# Nanobody mutations against a bacterial Smr domain-containing protein

Target sequence: MMQIDLHGYHPAEIVFNGTLAKILQQAWEMGEDKLTLIHGHGRNRGISPGFVNTNTGYFGLCIRQALRHDQSLRQWIKYTTLDCWNMGSTSIKLKANPAPTRKKFDCL

Starting nanobody (numbered sequentially along the chain): EVQLVESGGGLVQAGGSLRLFCAASGFTSDNYFSAWLRQAPGKRREWVALIVPDGVTFYADSVKDRFTISRDNAKNTVSLQMNSLKPEDTAIYFCARLDPTYGTLWGQGTQVTVSS

Predicted starting complex, target first:
């Protein structure tokens, strides 16, 4: 199972700067079937009720909303249902890649 | 339809100020993440400022203490006050919003040019 540690990055760098798309693309190119993003859980518990799975901080919520709703990411995501049990991480299933072409994860 | 539109860009001399606006139409929500990003010629788009649903703000180190992101939910706008502008701030500025219903939305961009 592939795990990517996002500590030390700002949510805007990951979600809005194209980095999340690169992470998903490279994981898919490597033939991974599941990806876990480690983002921590911060103190931002007062987040507005329009967000689901609010058991995490603003970084986790920002990532989770992008994974659920950003159409440009769907090309690599098998299901929009996320594994959000852990407050500090988010796991997703990737689409099958029958011909993986990448051996190294190097976009971070 | 649902869209974001930037305005307020232009030409300004170094040391000057500009205020950018990002208006949302076709929906109303106070429950979103909003960001300003910028792209200078030949460079990657980079993050500038973020405001989260509860109103907490964050800034890239290069603009901290000079730029201020703010939100006016009654007018469905997000703005970026840019003070003490430098030639290095020259870029196309984009607003983006991550909305729980509509996902990630982008504006078309507005040009900011800071002359020396």
């Amino acid at each position: 199972m592939m795990q990517i540690d996002l500590h030390g990055y700002h949510p805007a760098e990951i979600v809005f700067n194209g980095t999340l798309a690169k992470i998903l693309q490279q994981a898919w190119e490597m033939g991974e079937d599941k990806l876990t993003l480690i983002h921590g859980h911060g103190r931002n518990r007062g987040i507005s009720p329009g967000f689901v799975n609010t058991n995490t901080g603003y970084f986790g919520l920002c990532i989770r909303q992008a994974l659920r709703h950003d159409q440009s990411l769907r090309q690599w995501i098998k299901y929009t249902t996320l594994d959000c049990w852990n407050m500090g991480s988010t796991s997703i299933k990737l689409k099958a890649n029958p011909a993986p072409t990448r051996k190294k994860f190097d976009c971070l | 339809e649902v869209q974001l539109v930037e305005s307020g860009g232009g030409l300004v001399q170094a040391g000057g100020s500009l205020r950018l606006f990002c208006a949302a139409s076709g929906f109303t929500s106070d429950n979103y993440f909003s960001a300003w990003l910028r792209q200078a010629p030949g460079k990657r788009r980079e993050w500038v400022a973020l405001i989260v649903p509860d109103g907490v703000t964050f800034y890239a180190d290069s603009v901290k203490d000079r730029f201020t992101i703010s939100r006016d939910n009654a007018k469905n706008t997000v703005s970026l006050q840019m003070n003490s502008l430098k030639p290095e701030d020259t870029a196309i500025y984009f607003c983006a919003r991550l909305d729980p219903t509509y996902g990630t939305l982008w504006g078309q961009g507005t040009q900011v040019t800071v002359s020396s």

All structures and binding outcomes described here came from computation, and none from experiment.

## Step 1: Leu98Gly and Pro100Asn

In the nanobody's CDR3, Leu98 packed against target Phe16, Cys62, Gln65 and Ala66, while Pro100 rested on target Gly50 and Phe51 and made a backbone hydrogen bond to His69. With both replaced, predicted affinity was much lower, and no reliable complex emerged. The pair probably removed nonpolar surface while making the loop more flexible.

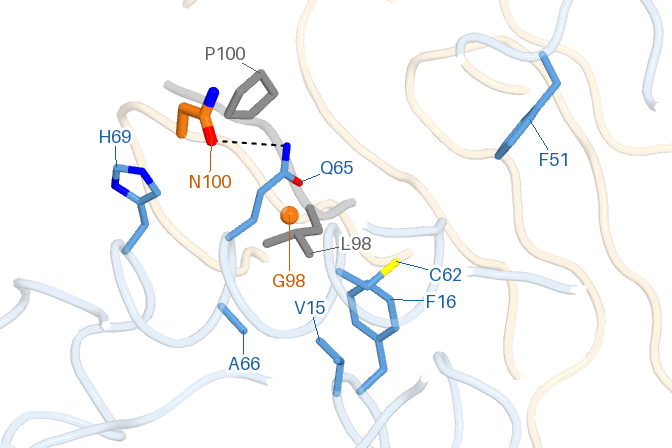
Leu98Gly and Pro100Asn near target Phe16, Phe51 and His69, with old side chains in gray, new ones in orange and target residues in blue. In every panel, a dashed line is a polar contact in that particular model; only those that persist from model to model count as bonds in the text.

## Step 2: Phe33His and Leu50Asp

Phe33 in CDR1 lay among target Phe51, Tyr58, Leu61 and Cys62, and Leu50 in CDR2 touched target His10. The double mutation was computed to be unfavorable. It could not be placed confidently on the target, perhaps because polar groups would shed water for little return on this largely hydrophobic surface.

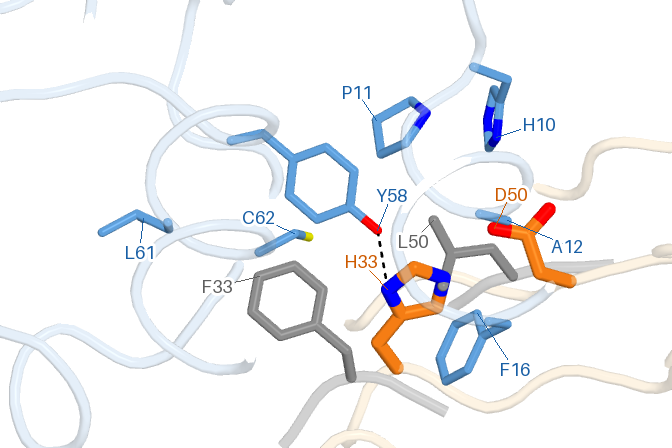
Phe33His and Leu50Asp near target His10, Tyr58 and Leu61.

## Step 3: Leu98Thr

Leu98, which spanned target Phe16, Cys62, Gln65 and Ala66, was next mutated alone. Predicted binding was reduced. Threonine still reached Phe16 and Gln65 but lost Cys62 and Ala66, suggesting that it was too short and polar to fill the site.

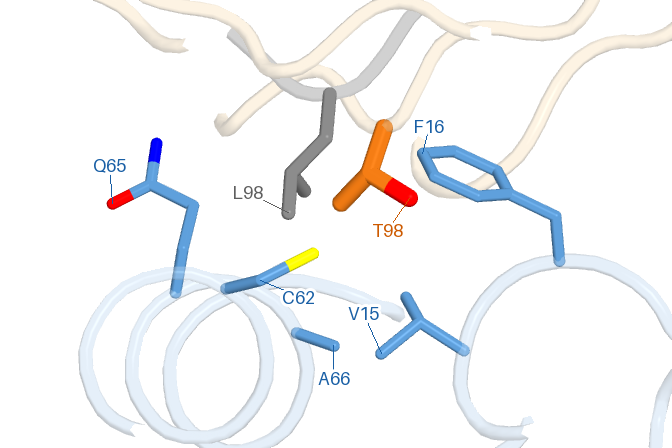
Leu98Thr near target Phe16, Cys62, Gln65 and Ala66.

## Step 4: Thr104Phe

Thr104 in CDR3 formed a hydrogen bond with target Asp70. Phenylalanine here gave higher predicted affinity, and this variant became the parent sequence. The ring packed against target Val15, Phe16, Ala66 and Asp70, and nanobody Asp54 gained a contact with target Arg45. Covering the nonpolar patch likely outweighed the lost hydrogen bond.

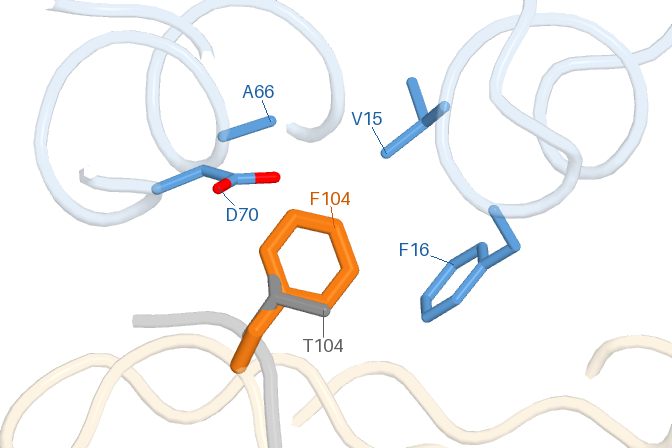
Thr104Phe near target Val15, Phe16, Ala66 and Asp70.

## Step 5: Leu50Ile, Leu98Met and Thr101Ser

In the new parent sequence, Leu50 touched target Ala12 and Phe16, Leu98 touched Cys62, Gln65 and Ala66, and Thr101 in CDR3 grazed His69. Together the mutations were computed to be strongly unfavorable, leaving no dependable binding geometry. All three were chemically conservative, so side-chain shape may have mattered, but the cause remained unclear.

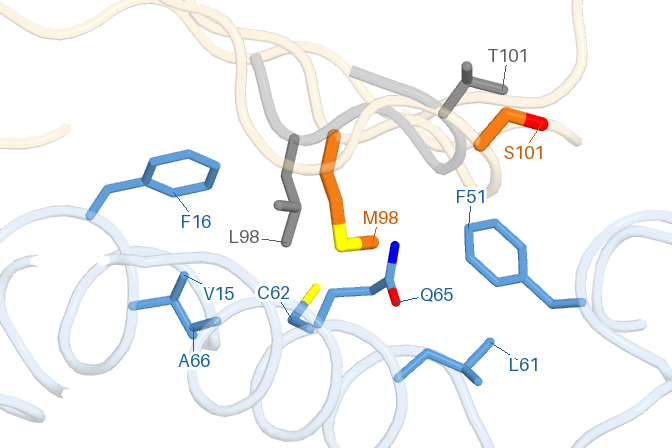
Leu98Met and Thr101Ser near target Cys62, Gln65 and Ala66.

## Step 6: Gly103Asp

Gly103 in CDR3 made only marginal contact with target His69. Introducing aspartate lowered predicted affinity. It hydrogen-bonded to target Gln71, and nanobody Asp54 bonded to target Tyr58, but nanobody Asn31, Asp54 and Leu98 lost contact with target Phe51, Arg45 and Cys62, respectively. A side chain here may have disturbed the seating of the loops.

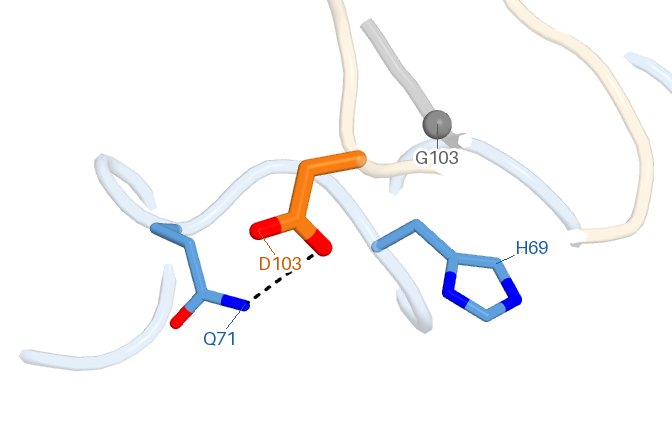
Gly103Asp near target His69 and Gln71.

## Step 7: Pro100Ser and Phe104Ser

Pro100 packed on target Gly50 and Phe51, and Phe104 covered target Val15, Phe16, Ala66 and Asp70. Predicted binding was reduced for the double serine variant. Ser100 kept only the backbone hydrogen bond to His69, and Ser104 touched only Asp70. A new backbone bond from nanobody Leu98 to target Gln65 apparently could not replace the lost hydrophobic packing.

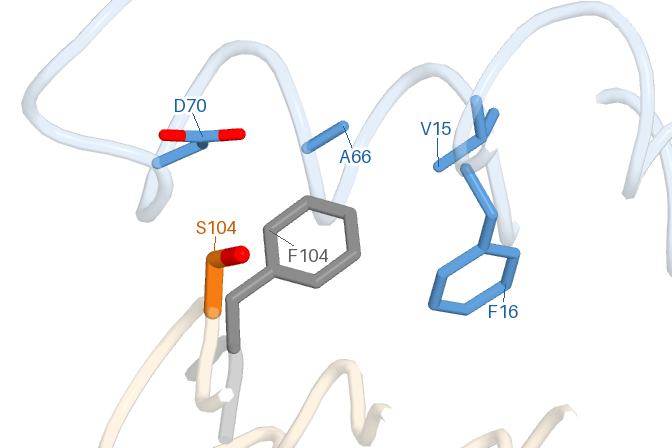
Phe104Ser near target Val15, Phe16, Ala66 and Asp70.

## Step 8: Asp54Asn and Asp99Gly

Asp54 in CDR2 lay against target Arg45, while Asp99 in CDR3 scarcely reached target His69. Replacing both left predicted binding essentially unchanged, and the parent sequence was retained. Asn54 packed on target Tyr58 instead, and the backbones of Gly99 and Pro100 hydrogen-bonded to target Gln65. Neither acidic side chain seemed essential, although opposing effects could have cancelled.

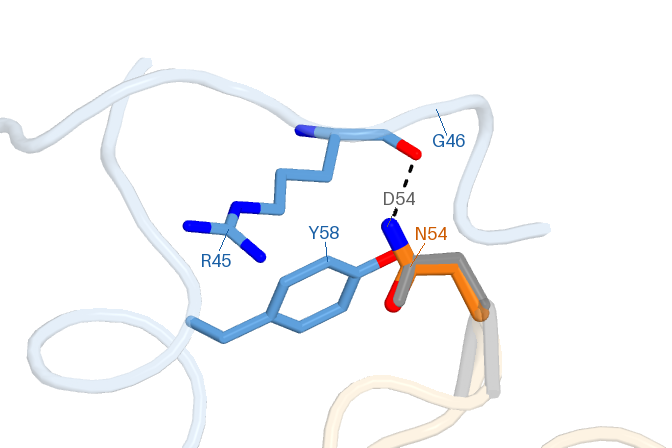
Asp54Asn near target Arg45 and Tyr58.

## Step 9: Phe58Pro, Leu98Pro and Gly103Lys

Nanobody Phe58 in CDR2 had no persistent contact in this parent sequence. Leu98 touched target Cys62, Gln65 and Ala66, and Gly103 skimmed His69. Predicted affinity fell sharply with the three mutations. The nanobody shifted, bringing Pro58 against target Tyr58, Pro98 against Gln65 and His69, and Lys103 against His69 and Gln71. Nanobody Phe33 lost target Phe51 and Tyr58. The prolines may have distorted the backbone enough to break this aromatic packing.

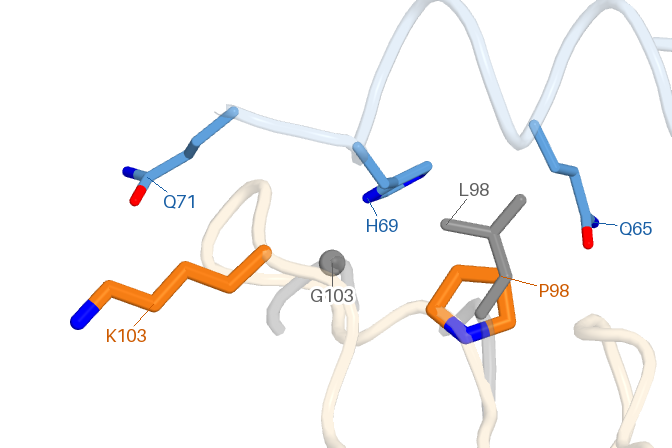
Leu98Pro and Gly103Lys near target Gln65, His69 and Gln71, with the old binder laid onto the new pose.

## Step 10: Phe33Asp and Asp99Asn

Phe33 sat among target Phe51, Tyr58, Leu61 and Cys62, whereas Asp99 only brushed His69. This pair greatly reduced predicted binding, and no trustworthy complex was obtained. Because Asp99 had been replaced in step 8 without net cost, the likelier cause was a charge entering the hydrophobic site at position 33.

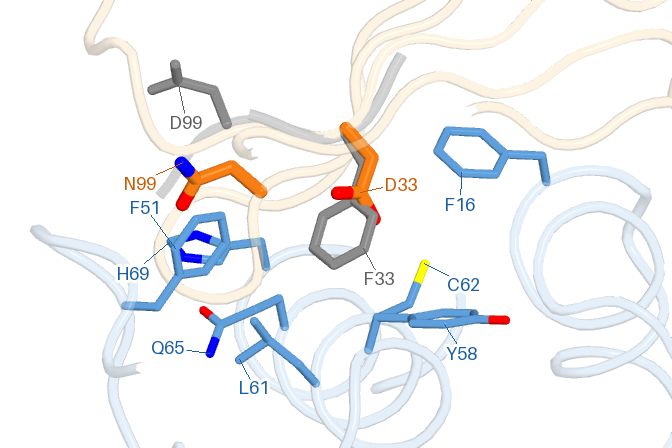
Phe33Asp and Asp99Asn near target Phe51, Tyr58 and His69, with the variant laid onto the earlier design's pose.

## Step 11: Ala35Trp

Ala35 in CDR1 packed against target Phe16. Tryptophan was computed to be highly unfavorable, and the nanobody's placement became uncertain. Since even a methyl group reached Phe16, there was probably no room for an indole ring.

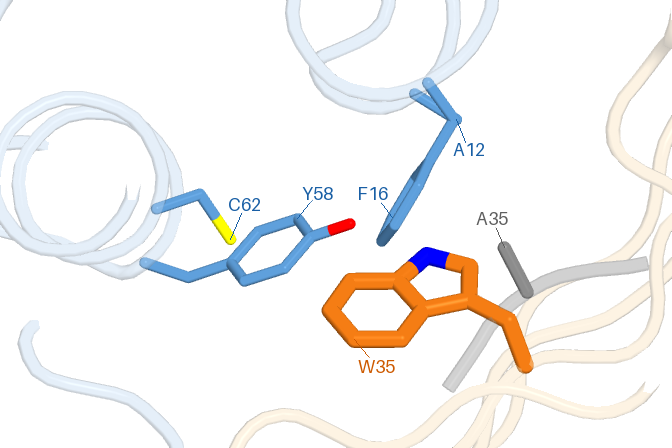
Ala35Trp near target Ala12, Phe16, Tyr58 and Cys62.

## Step 12: Asn31Ser, Leu50Phe and Asp54Asn

Asn31 in CDR1 touched target Ser48, Pro49 and Phe51 and hydrogen-bonded to the Pro49 backbone. Leu50 lay on target Ala12 and Phe16, and Asp54 on target Arg45. Predicted binding improved, and all three mutations entered the parent sequence. Ser31 kept the Pro49 bond, Asn54 packed on target Tyr58, and Phe50 spread across target His10, Pro11, Ala12, Phe16 and Cys62. Fuller packing by the ring was a plausible explanation, though it was not tested alone.

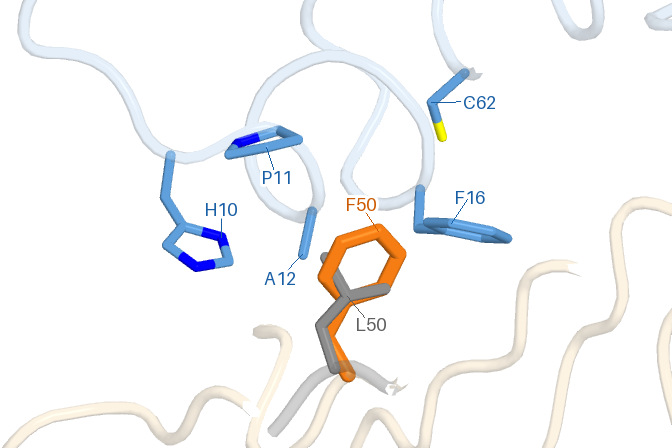
Leu50Phe near target His10, Pro11, Ala12, Phe16 and Cys62.

## Step 13: Val56Thr and Phe58His

In CDR2, Val56 had no lasting target contact, and Phe58 now rested on target His10. The pair was computed to be favorable and was carried forward. Thr56 likewise made no lasting contact, but His58 both packed against His10 and hydrogen-bonded to it. Nanobody Asn54 also gained a backbone hydrogen bond to target Tyr58. A polar ring may have suited His10 better, although a contribution from Thr56 could not be excluded.

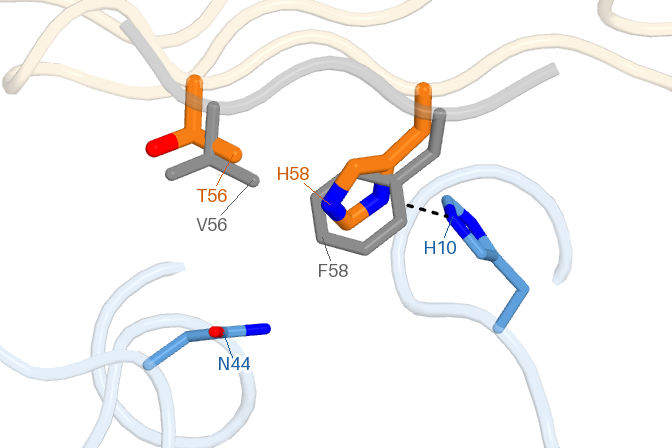
Phe58His and Val56Thr near target His10 and Asn44.

## Step 14: Ser31Val, Tyr32Trp and Gly103Tyr

Ser31 hydrogen-bonded to the backbone of target Pro49, while neighboring Tyr32 and the CDR3 residue Gly103 lightly touched target Phe51 and His69, respectively. The variant's predicted affinity was far lower. Val31 and Trp32 made no consistent contact, and Tyr103 only grazed target Gln65. Nanobody Phe33, Asn54 and Leu98 also lost interactions. Valine could not supply serine's hydroxyl, and the added bulk may have displaced the loops.

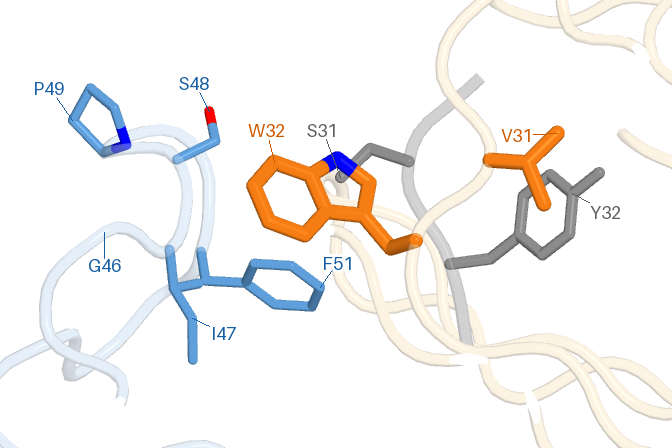
Ser31Val and Tyr32Trp near target Ser48, Pro49 and Phe51.

## Step 15: Ala96Met, Pro100Leu and Phe104Arg

Within CDR3, Ala96 touched target Phe16, Pro100 touched Gly50 and Phe51, and Phe104 touched Val15, Phe16 and Asp70. Predicted binding was severely reduced, with no credible docked arrangement. Crowding at Phe16, loss of proline's rigidity and a charge on the nonpolar patch could each have contributed.

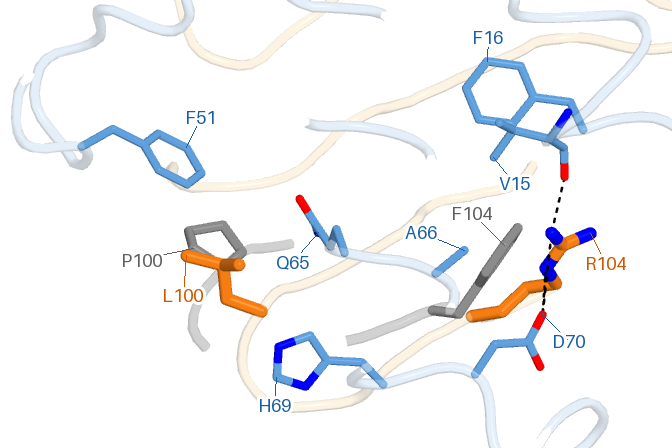
Pro100Leu and Phe104Arg near target Val15, Phe16, Phe51 and Asp70.

## Step 16: His58Leu

Nanobody His58 packed against target His10 and hydrogen-bonded to it. Leucine gave lower predicted affinity. It contacted target Pro11 and Tyr58 instead, and the backbone bond from nanobody Asn54 to target Tyr58 disappeared. CDR3 gained contacts with target Phe16, Ala66 and His69, but these apparently did not offset the lost hydrogen bonds.

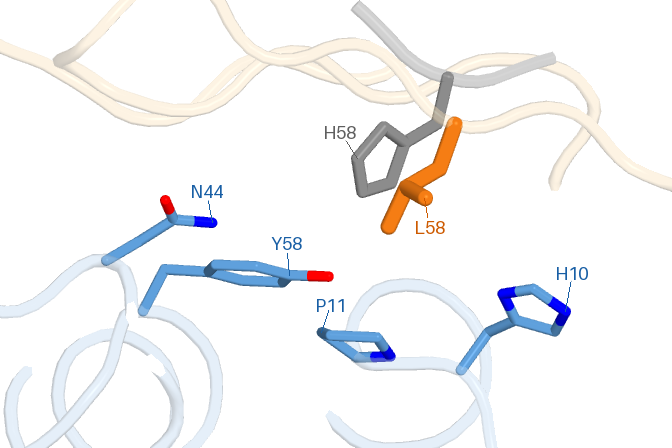
His58Leu near target His10, Pro11 and Tyr58.

## Final design and target preferences

The best design came from step 13 and carried Asn31Ser, Leu50Phe, Asp54Asn, Val56Thr, Phe58His and Thr104Phe. Its interface was modelled with confidence, and its predicted affinity was much higher than that of the starting nanobody.

Final sequence: EVQLVESGGGLVQAGGSLRLFCAASGFTSDSYFSAWLRQAPGKRREWVAFIVPNGTTHYADSVKDRFTISRDNAKNTVSLQMNSLKPEDTAIYFCARLDPTYGFLWGQGTQVTVSS

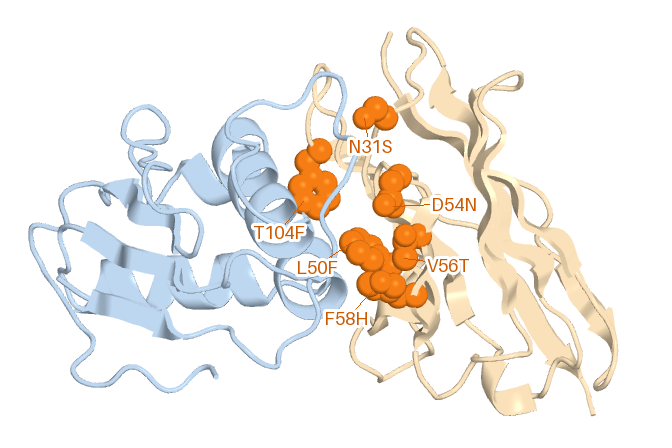
The final complex, with the target in pale blue, the nanobody in pale orange and side chains that differ from the start as orange spheres.

The predictions favored close hydrophobic packing around target Phe16, with phenylalanine at nanobody positions 50 and 104 and small alanines retained at 35 and 96. Framework Leu37 also touched Phe16, and framework Trp47 covered target His10, Ala12 and Glu13. The adjoining surface suited nanobody Phe33 against target Phe51, Tyr58, Leu61 and Cys62, Leu98 against Cys62, Gln65 and Ala66, and Pro100 against Gly50 and Phe51.

Around this core, the favored design placed hydrogen-bonding residues: nanobody Ser31 at the target Pro49 backbone, Asn54 at target Tyr58 and His58 at target His10. New hydrogen bonds did not appear to compensate for lost core packing.

The predictions argued against tryptophan at nanobody position 35, threonine at 98, leucine at 58 and aspartate at 103. On the weaker evidence of combined mutations, they also disfavored polar or charged residues at 33, 50 and 104, other replacements of Leu98 or Pro100, and large side chains at 103.